# Shaping a nanobody against a Lenusvirus glutaredoxin domain-containing protein

Target, the Lenusvirus protein: MTQKVLTTVYRKDNCSQCRMTLKTMDKYDIHPLIANISDLSDDEIEGLKEKGMGHAPIVTFSYLREDKGVSVSETGLWSGFQVDEIKKLSKLYKDGAKWKNRSSEN

Starting nanobody: QVQLQESGGGLVQAGGSLRLSCAASGRTIFLPAQGWFRQAPGKEREFVAAIYRIGGSTNYADSVKGRFTISRDNAKNTVYLQMNSLKPEDTAVYYCAASLLLDIEEYVDYWGQGTQVTVSS

Backbone model:
Amino acid sequence: MTQKVLTTVYRKDNCSQCRMTLKTMDKYDIHPLIANISDLSDDEIEGLKEKGMGHAPIVTFSYLREDKGVSVSETGLWSGFQVDEIKKLSKLYKDGAKWKNRSSEN
Amino acid sequence: QVQLQESGGGLVQAGGSLRLSCAASGRTIFLPAQGWFRQAPGKEREFVAAIYRIGGSTNYADSVKGRFTISRDNAKNTVYLQMNSLKPEDTAVYYCAASLLLDIEEYVDYWGQGTQVTVSS
């Protein structure tokens, strides 16, 4: 069986929003990979700046979605402590348990 | 959209070395798994090596363990394959691959165009 949803939290030291994000994710049974902001590439940092996402944590996620019988990988991201985004992400984990097929094309 | 571009292929004598590079360009996205596959003439494409962004763990096909090393430059979002002690059976087109999920052997979201490696006797 293959992974249906992947979540990564890029955090930093002394970050209250990072702590609240991880605590809330734990409440919703989301167990992300933990990384540091310093793990972001130069291009990724520049892209985040262009989107106005300059505050830790940076949360990225990828998931499989069925589109007319074909598996498609989708991505998302946000910055900061965002309860509504965590709730939406929790639903993706629940829906991912129903996954049956995957395609390697987008 | 992500584009993967391989470089570093060529002709080399058996026992020699080559280093392949794979640069991700175009639209920036977070790539949790990157790796290499290869396809010899008349054969199916096969997994060679993978590297995972978080933790930096690696995985290799049995046929290349101890001879090939995969590495990643986080700042440049570039993956390398150092190929040592090359054998004629390593002759193939080598493809860079990336997955938005961790199971790159099962899910490949992006493929490079491929670079030819030819190992002569």

The site spans a set of target strands, bearing Leu6, Tyr10, Thr60 and Ser62, and a neighboring stretch of helix and loop from Asp39 to Leu48. The nanobody meets it mainly through its three binding loops, CDR1, CDR2 and CDR3. Numbering runs sequentially along each chain and follows no antibody scheme.

Every structure and every effect on binding described here is computed, not measured. Each step changes the working design, meaning the best nanobody so far.

## CDR2 and CDR1 against the strands

Q: Binder Ile54, in CDR2, rests on target Thr8 and Leu33. What happens to predicted binding in the I54V variant?

A: It likely goes up, and I54V joins the working design. The smaller valine keeps Leu33 and lets go of Thr8, while binder Arg53 now packs against target Tyr10. Trimming the side chain may give its neighbor room to settle.

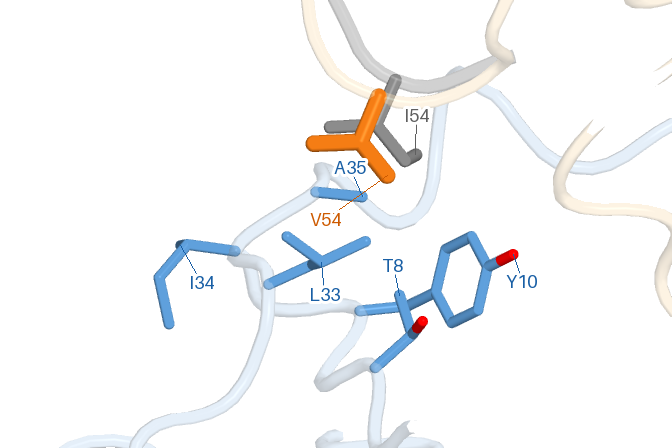
I54V, with the old side chain in gray, the new one in orange, and target Thr8, Tyr10, Leu33, Ile34 and Ala35 in blue. The close-ups each come from a single predicted structure, whose polar contacts are dashed; only those that persist from model to model count as bonds in the text.

Q: Binder Leu31, in CDR1, has no lasting contact with the target. Say we engineer in L31I. Gain, loss, or no real change in predicted binding?

A: No real change, so leucine stays. Isoleucine only grazes target Glu44, apparently too lightly to matter.

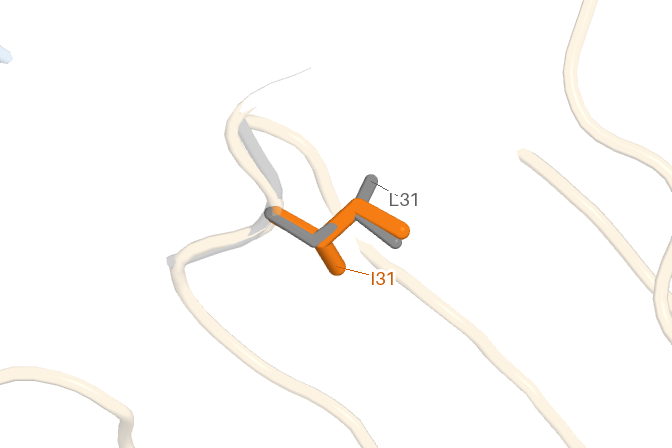
L31I, with no target residue near enough to draw.

Q: Binder Phe30, in CDR1, lies against target Leu40, Glu44, Leu48, Thr60 and Leu77. Does the F30W variant outperform the working design at binding?

A: No, it is predicted to underperform. Tryptophan trades that patch for target Tyr10, and binder Ala75 loses its backbone hydrogen bond to target Asp42. The larger ring probably cannot fit where phenylalanine sits.

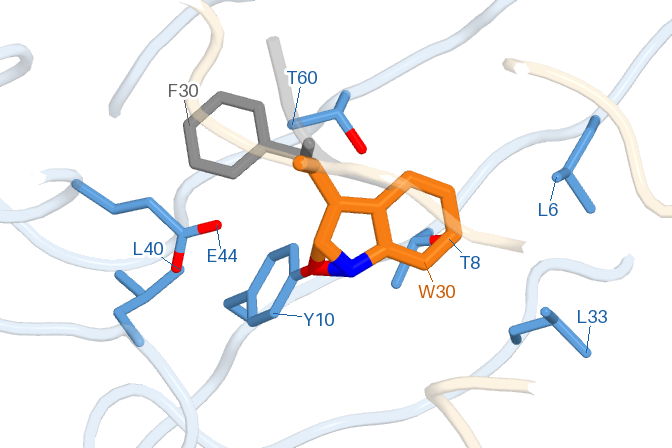
F30W among target residues including Tyr10, Leu40, Glu44 and Thr60.

## CDR3 and the base of CDR1

Q: Binder Glu106, in CDR3, just brushes target Asn101. What happens to predicted binding with E106Y?

A: It likely stays put, and glutamate remains. Tyrosine finds no steady partner, which suggests that neither charge nor ring contributes much here.

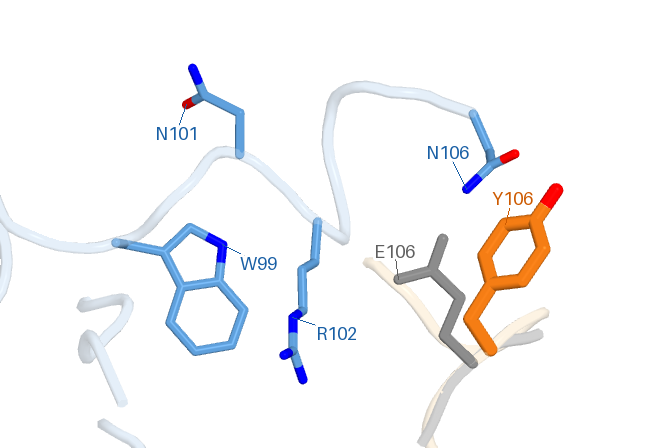
E106Y near target Trp99, Asn101, Arg102 and Asn106.

Q: Binder Gln34, at the end of CDR1, makes no steady target contact. Say we introduce Q34M. Gain, loss, or no real change in binding?

A: A predicted gain, and Q34M is carried forward. Methionine has no steady target contact either, but the pose shifts. Binder Arg27 and Thr28 gain hydrogen bonds to target Thr75 and Glu44 respectively, and binder Ile29 takes over target Leu40 from binder Phe30. The effect seems indirect, perhaps through repacking beneath the loop.

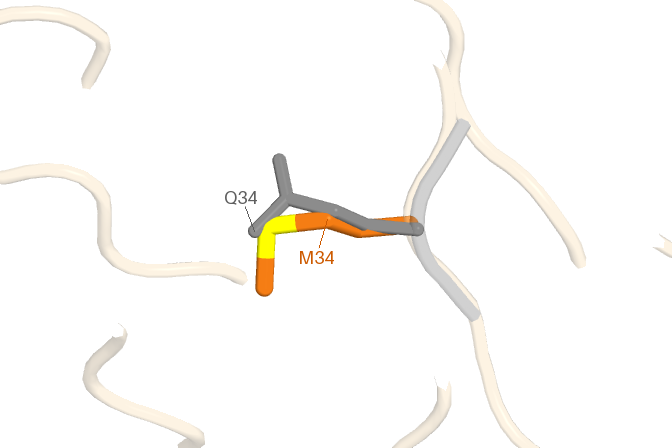
Q34M, with no target residue within drawing range.

## Polar side chains across the loops

Q: Binder Thr28, in CDR1, now hydrogen-bonds to target Glu44. Is T28A expected to outperform the working design?

A: No, it underperforms. Alanine has no hydroxyl and only skims target Gly47, Lys51 and Leu77. The pose moves, and binder Ile29 loses its backbone hydrogen bond to target Glu44. A new salt bridge from binder Arg27 to target Glu50 evidently does not compensate.

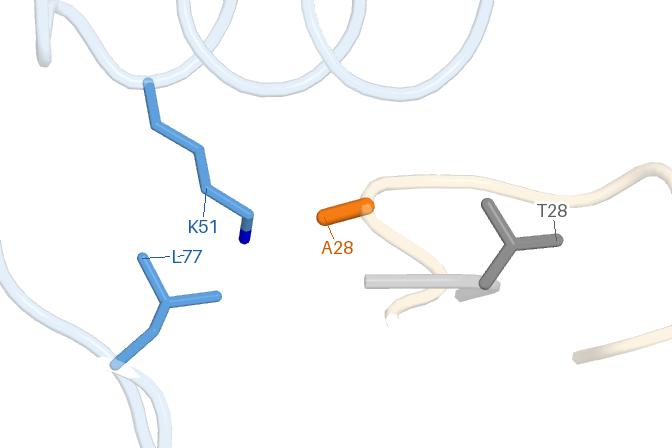
T28A near target Lys51 and Leu77, with the old binder laid onto the new pose.

Q: Binder Asp103, in CDR3, has no regular partner on the target. What happens to predicted binding with D103I?

A: It likely goes down sharply. Isoleucine finds no partner either, and neighboring binder Leu102 comes away from target Leu6 and Leu33. Direct contacts at position 103 cannot explain the drop; aspartate may support the loop's shape.

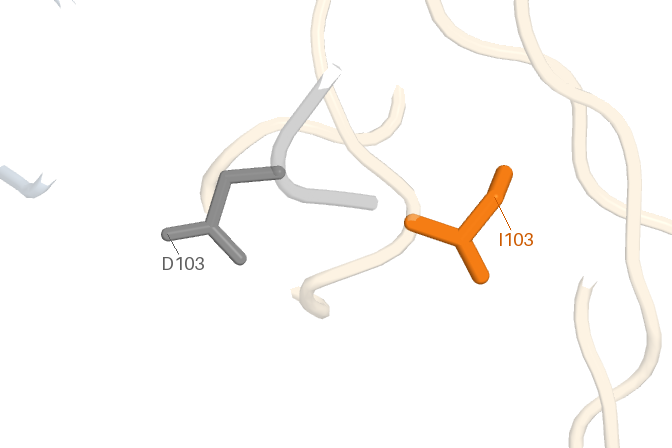
D103I, with the old binder laid onto the new pose and no target residue close enough to show.

Q: Binder Arg53, in CDR2, packs against target Tyr10 and Asp39, hydrogen-bonds to Tyr10 and the Asp39 backbone, and forms a salt bridge with Glu44. Say we make R53F. Gain, loss, or no real change in binding?

A: A large predicted loss. The variant cannot be placed reliably on the target, so its contacts are unknown. Phenylalanine has neither the positive charge nor the hydrogen-bond donors that this acidic spot appears to need.

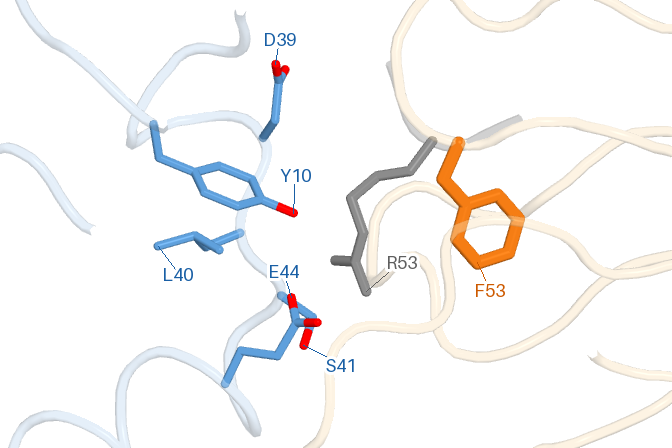
R53F with target Tyr10, Asp39, Leu40, Ser41 and Glu44.

## CDR1 along the helix

Q: The hydroxyl-bearing binder Thr28 still bonds to target Glu44. Does T28I outperform the working design at binding?

A: No, it is predicted to underperform. Isoleucine packs against target Gly47, Lys51 and Leu77, but the pose shifts and binder Ile29 again loses its backbone bond to target Glu44. Since smaller and larger nonpolar residues both fall short, the hydroxyl probably matters more than size.

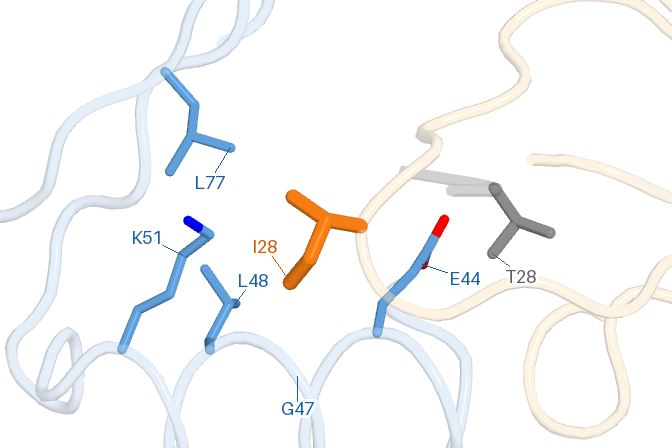
T28I beside target Glu44, Gly47, Lys51 and Leu77, with the old binder laid onto the new pose.

Q: Binder Ile29 nestles among target Leu40, Glu44, Leu48 and Thr60, its backbone bonded to Glu44. What happens to predicted binding with I29L?

A: It likely goes down. Leucine keeps the backbone bond but exchanges target Leu40 for Tyr10 and Leu77, and binder Arg53 stops packing against target Asp39. Moving the side-chain branch seems enough to disturb the fit.

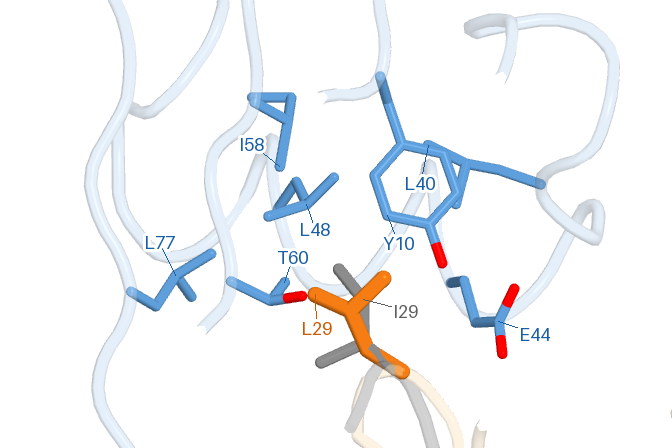
I29L amid target Tyr10, Leu40, Glu44, Leu48, Thr60 and Leu77.

## CDR3 on the strands

Q: Binder Leu100 leans on target Thr75, and its backbone hydrogen-bonds to target Ser62. Say we build in L100R. Gain, loss, or no real change in predicted binding?

A: No real change, so leucine stays. Arginine preserves both contacts and adds hydrogen bonds to target Ser73, but binder Arg27 loses its bond to target Thr75. Gains and losses may cancel.

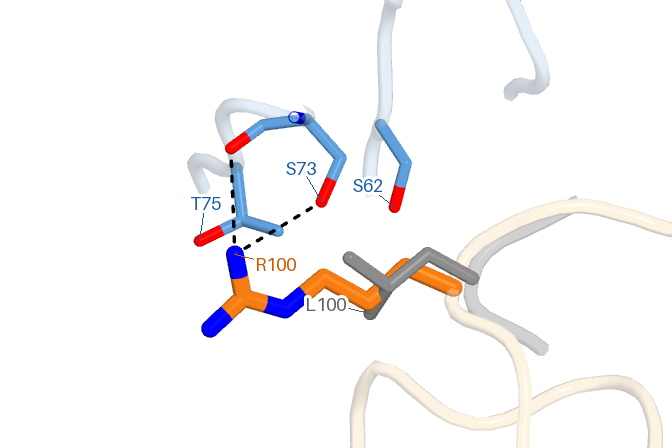
L100R beside target Ser62, Ser73 and Thr75.

Q: Binder Leu101 sits against target Lys4 and Ser62. Is L101K expected to outperform the working design?

A: No, they perform alike, and the change is dropped. Lysine makes only glancing contact with target Leu6 and Leu64, which suggests that leucine's packing here is worth little.

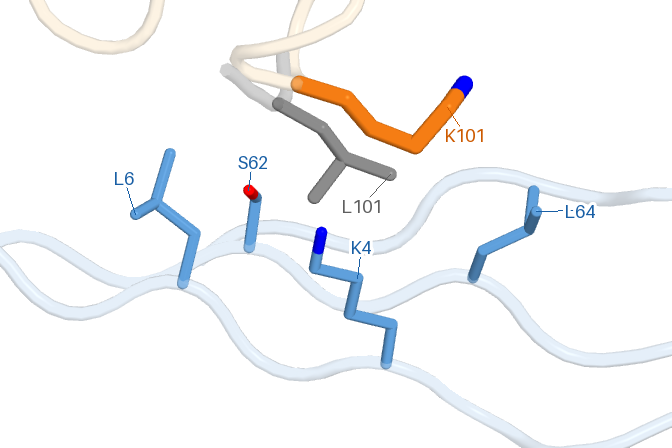
L101K near target Lys4, Leu6, Ser62 and Leu64.

## The nonpolar patch under CDR1

Q: In the current pose, binder Phe30 covers target Thr60, Thr75, Gly76 and Leu77. What happens to predicted binding with F30L?

A: It likely falls a long way. Leucine packs only against target Tyr10 and Thr60, the pose shifts, and binder Arg27 and Thr28 lose their hydrogen bonds. Together with the tryptophan result, this points to a preference for phenylalanine's particular size and shape.

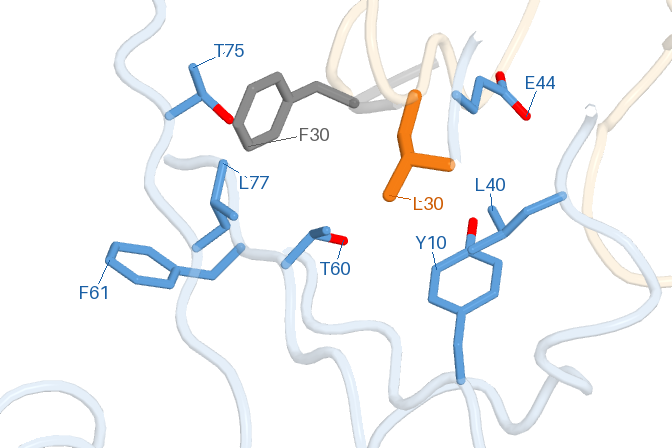
F30L with target residues including Tyr10, Thr60, Thr75 and Leu77.

Q: Binder Ile29 still touches target Leu40, Glu44, Leu48 and Thr60. Say we try I29M. Gain, loss, or no real change in binding?

A: A large predicted loss. Methionine keeps the same partners, yet binder Arg53 loses its hydrogen bonds to target Tyr10 and the Asp39 backbone. Both replacements at position 29 disturb that arginine, so isoleucine's compact, branched shape may help it stay seated.

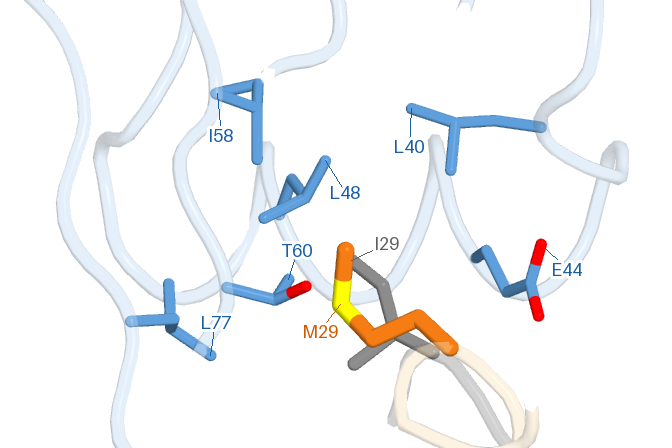
I29M among target Leu40, Glu44, Leu48, Ile58, Thr60 and Leu77.

## Around target Leu6 and the C-terminal tail

Q: Binder Leu101, in CDR3, retains its contacts with target Lys4 and Ser62. Does L101F outperform the working design at binding?

A: Yes, it is predicted to outperform, and L101F is kept. The ring reaches target Val5, Leu6, Ser62, Tyr63, Leu64 and Arg102. Binder Asp103 gains a salt bridge to target Arg102, and binder Tyr107 meets target Ser103. A broad aromatic face probably covers this surface better than leucine or lysine can.

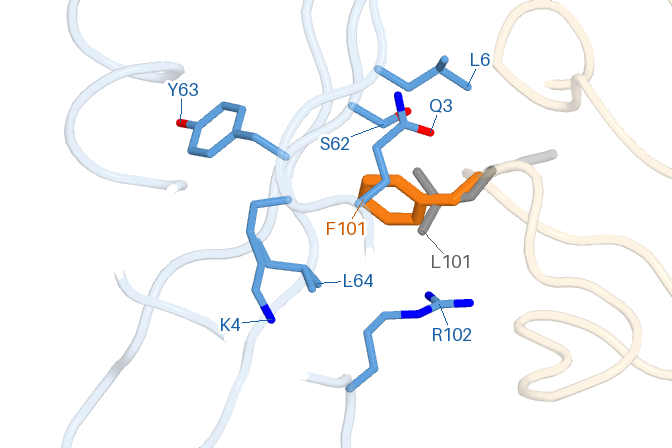
L101F against target Lys4, Leu6, Ser62, Tyr63, Leu64 and Arg102.

Q: Binder Pro32, in CDR1, rests on target Leu6. Say we engineer in P32N. Gain, loss, or no real change in predicted binding?

A: No real change, and proline remains. Asparagine keeps that contact and adds a hydrogen bond to target Thr8. The bond may only repay the cost of shedding water or losing proline's rigidity.

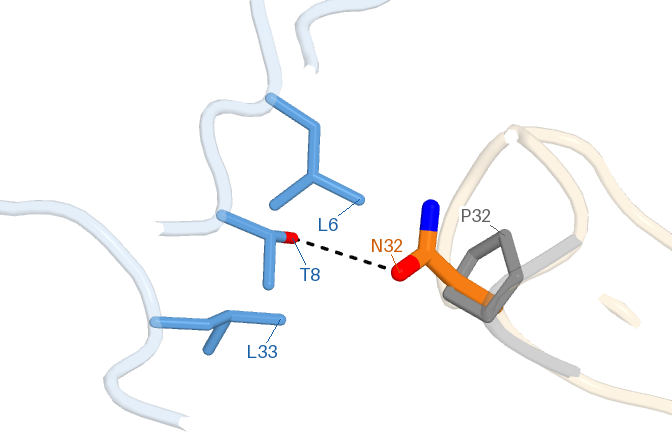
P32N beside target Leu6, Thr8 and Leu33.

Q: Binder Tyr107, in CDR3, lies along the target's tail at Arg102, Ser103 and Ser104. Is Y107E expected to outperform the working design?

A: No, it underperforms. Glutamate merely brushes target Lys4, and the pose shifts, breaking the bonds from binder Arg27 and Thr28 to target Thr75 and Glu44. The ring's packing likely steadies the nanobody in a way that a negative charge does not.

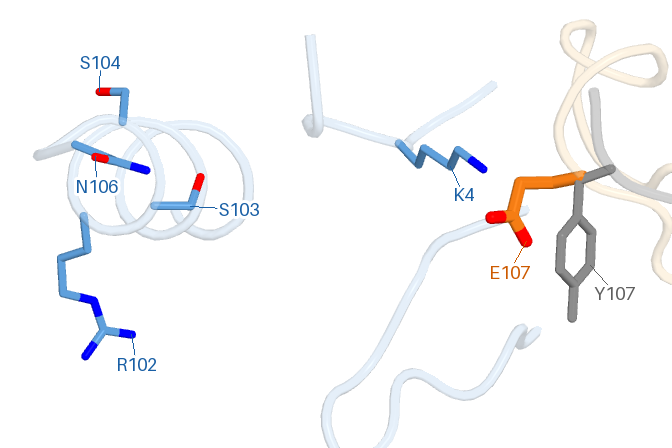
Y107E near target Lys4, Arg102, Ser103, Ser104 and Asn106.

Q: Binder Asp109, in CDR3, forms a salt bridge with target Arg102. What happens to predicted binding with D109N?

A: It likely stays put, so aspartate is retained. Asparagine hydrogen-bonds to target Ser73 instead, and binder Asp103 also loses its bridge to target Arg102. These charge pairs may add little, or the new contacts may offset their loss.

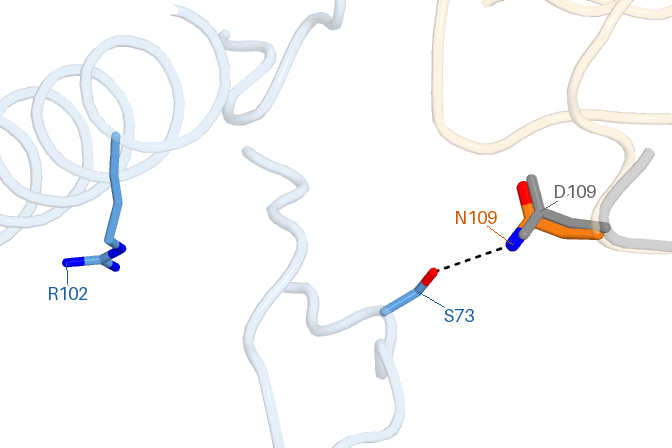
D109N with target Ser73 and Arg102.

## The whole interface

The best design overall is Q34M/I54V/L101F. It is predicted to bind far better than the starting nanobody, and its interface is modelled with confidence.

Final nanobody: QVQLQESGGGLVQAGGSLRLSCAASGRTIFLPAMGWFRQAPGKEREFVAAIYRVGGSTNYADSVKGRFTISRDNAKNTVYLQMNSLKPEDTAVYYCAASLFLDIEEYVDYWGQGTQVTVSS

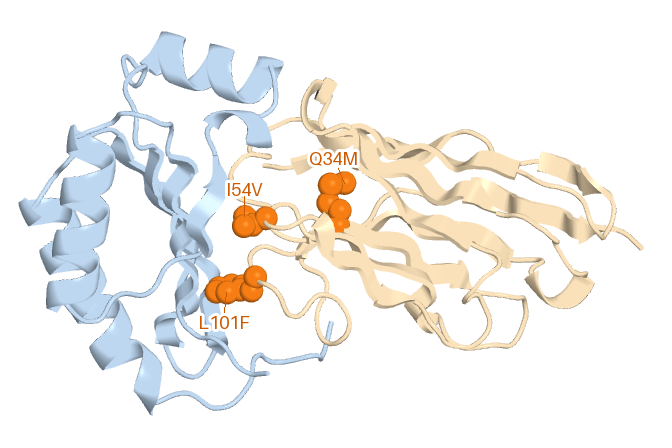
The final complex, with the target in pale blue, the binder in pale orange, and the Q34M/I54V/L101F side chains as orange spheres.

The predictions favor a closely fitted CDR1: a hydroxyl at binder position 28 for target Glu44, isoleucine at 29 against target Leu40 and Leu48, and phenylalanine at 30 over target Thr60 and Leu77. Methionine at binder position 34 appears to help indirectly. In CDR2, they favor Arg53, whose charge and hydrogen-bond donors suit target Tyr10, Asp39 and Glu44, with the small binder Val54 beside it. In CDR3, they favor aromatic rings at 101 and 107, facing the target's strands and tail, and aspartate over isoleucine at 103.

Binder positions 31, 32, 100, 106 and 109 tolerate the changes tried without predicted benefit. The changes to avoid are those that strip the polar groups from binder positions 28, 53 or 103, reshape the side chains at 29 or 30 even conservatively, or swap the ring at 107 for an acid.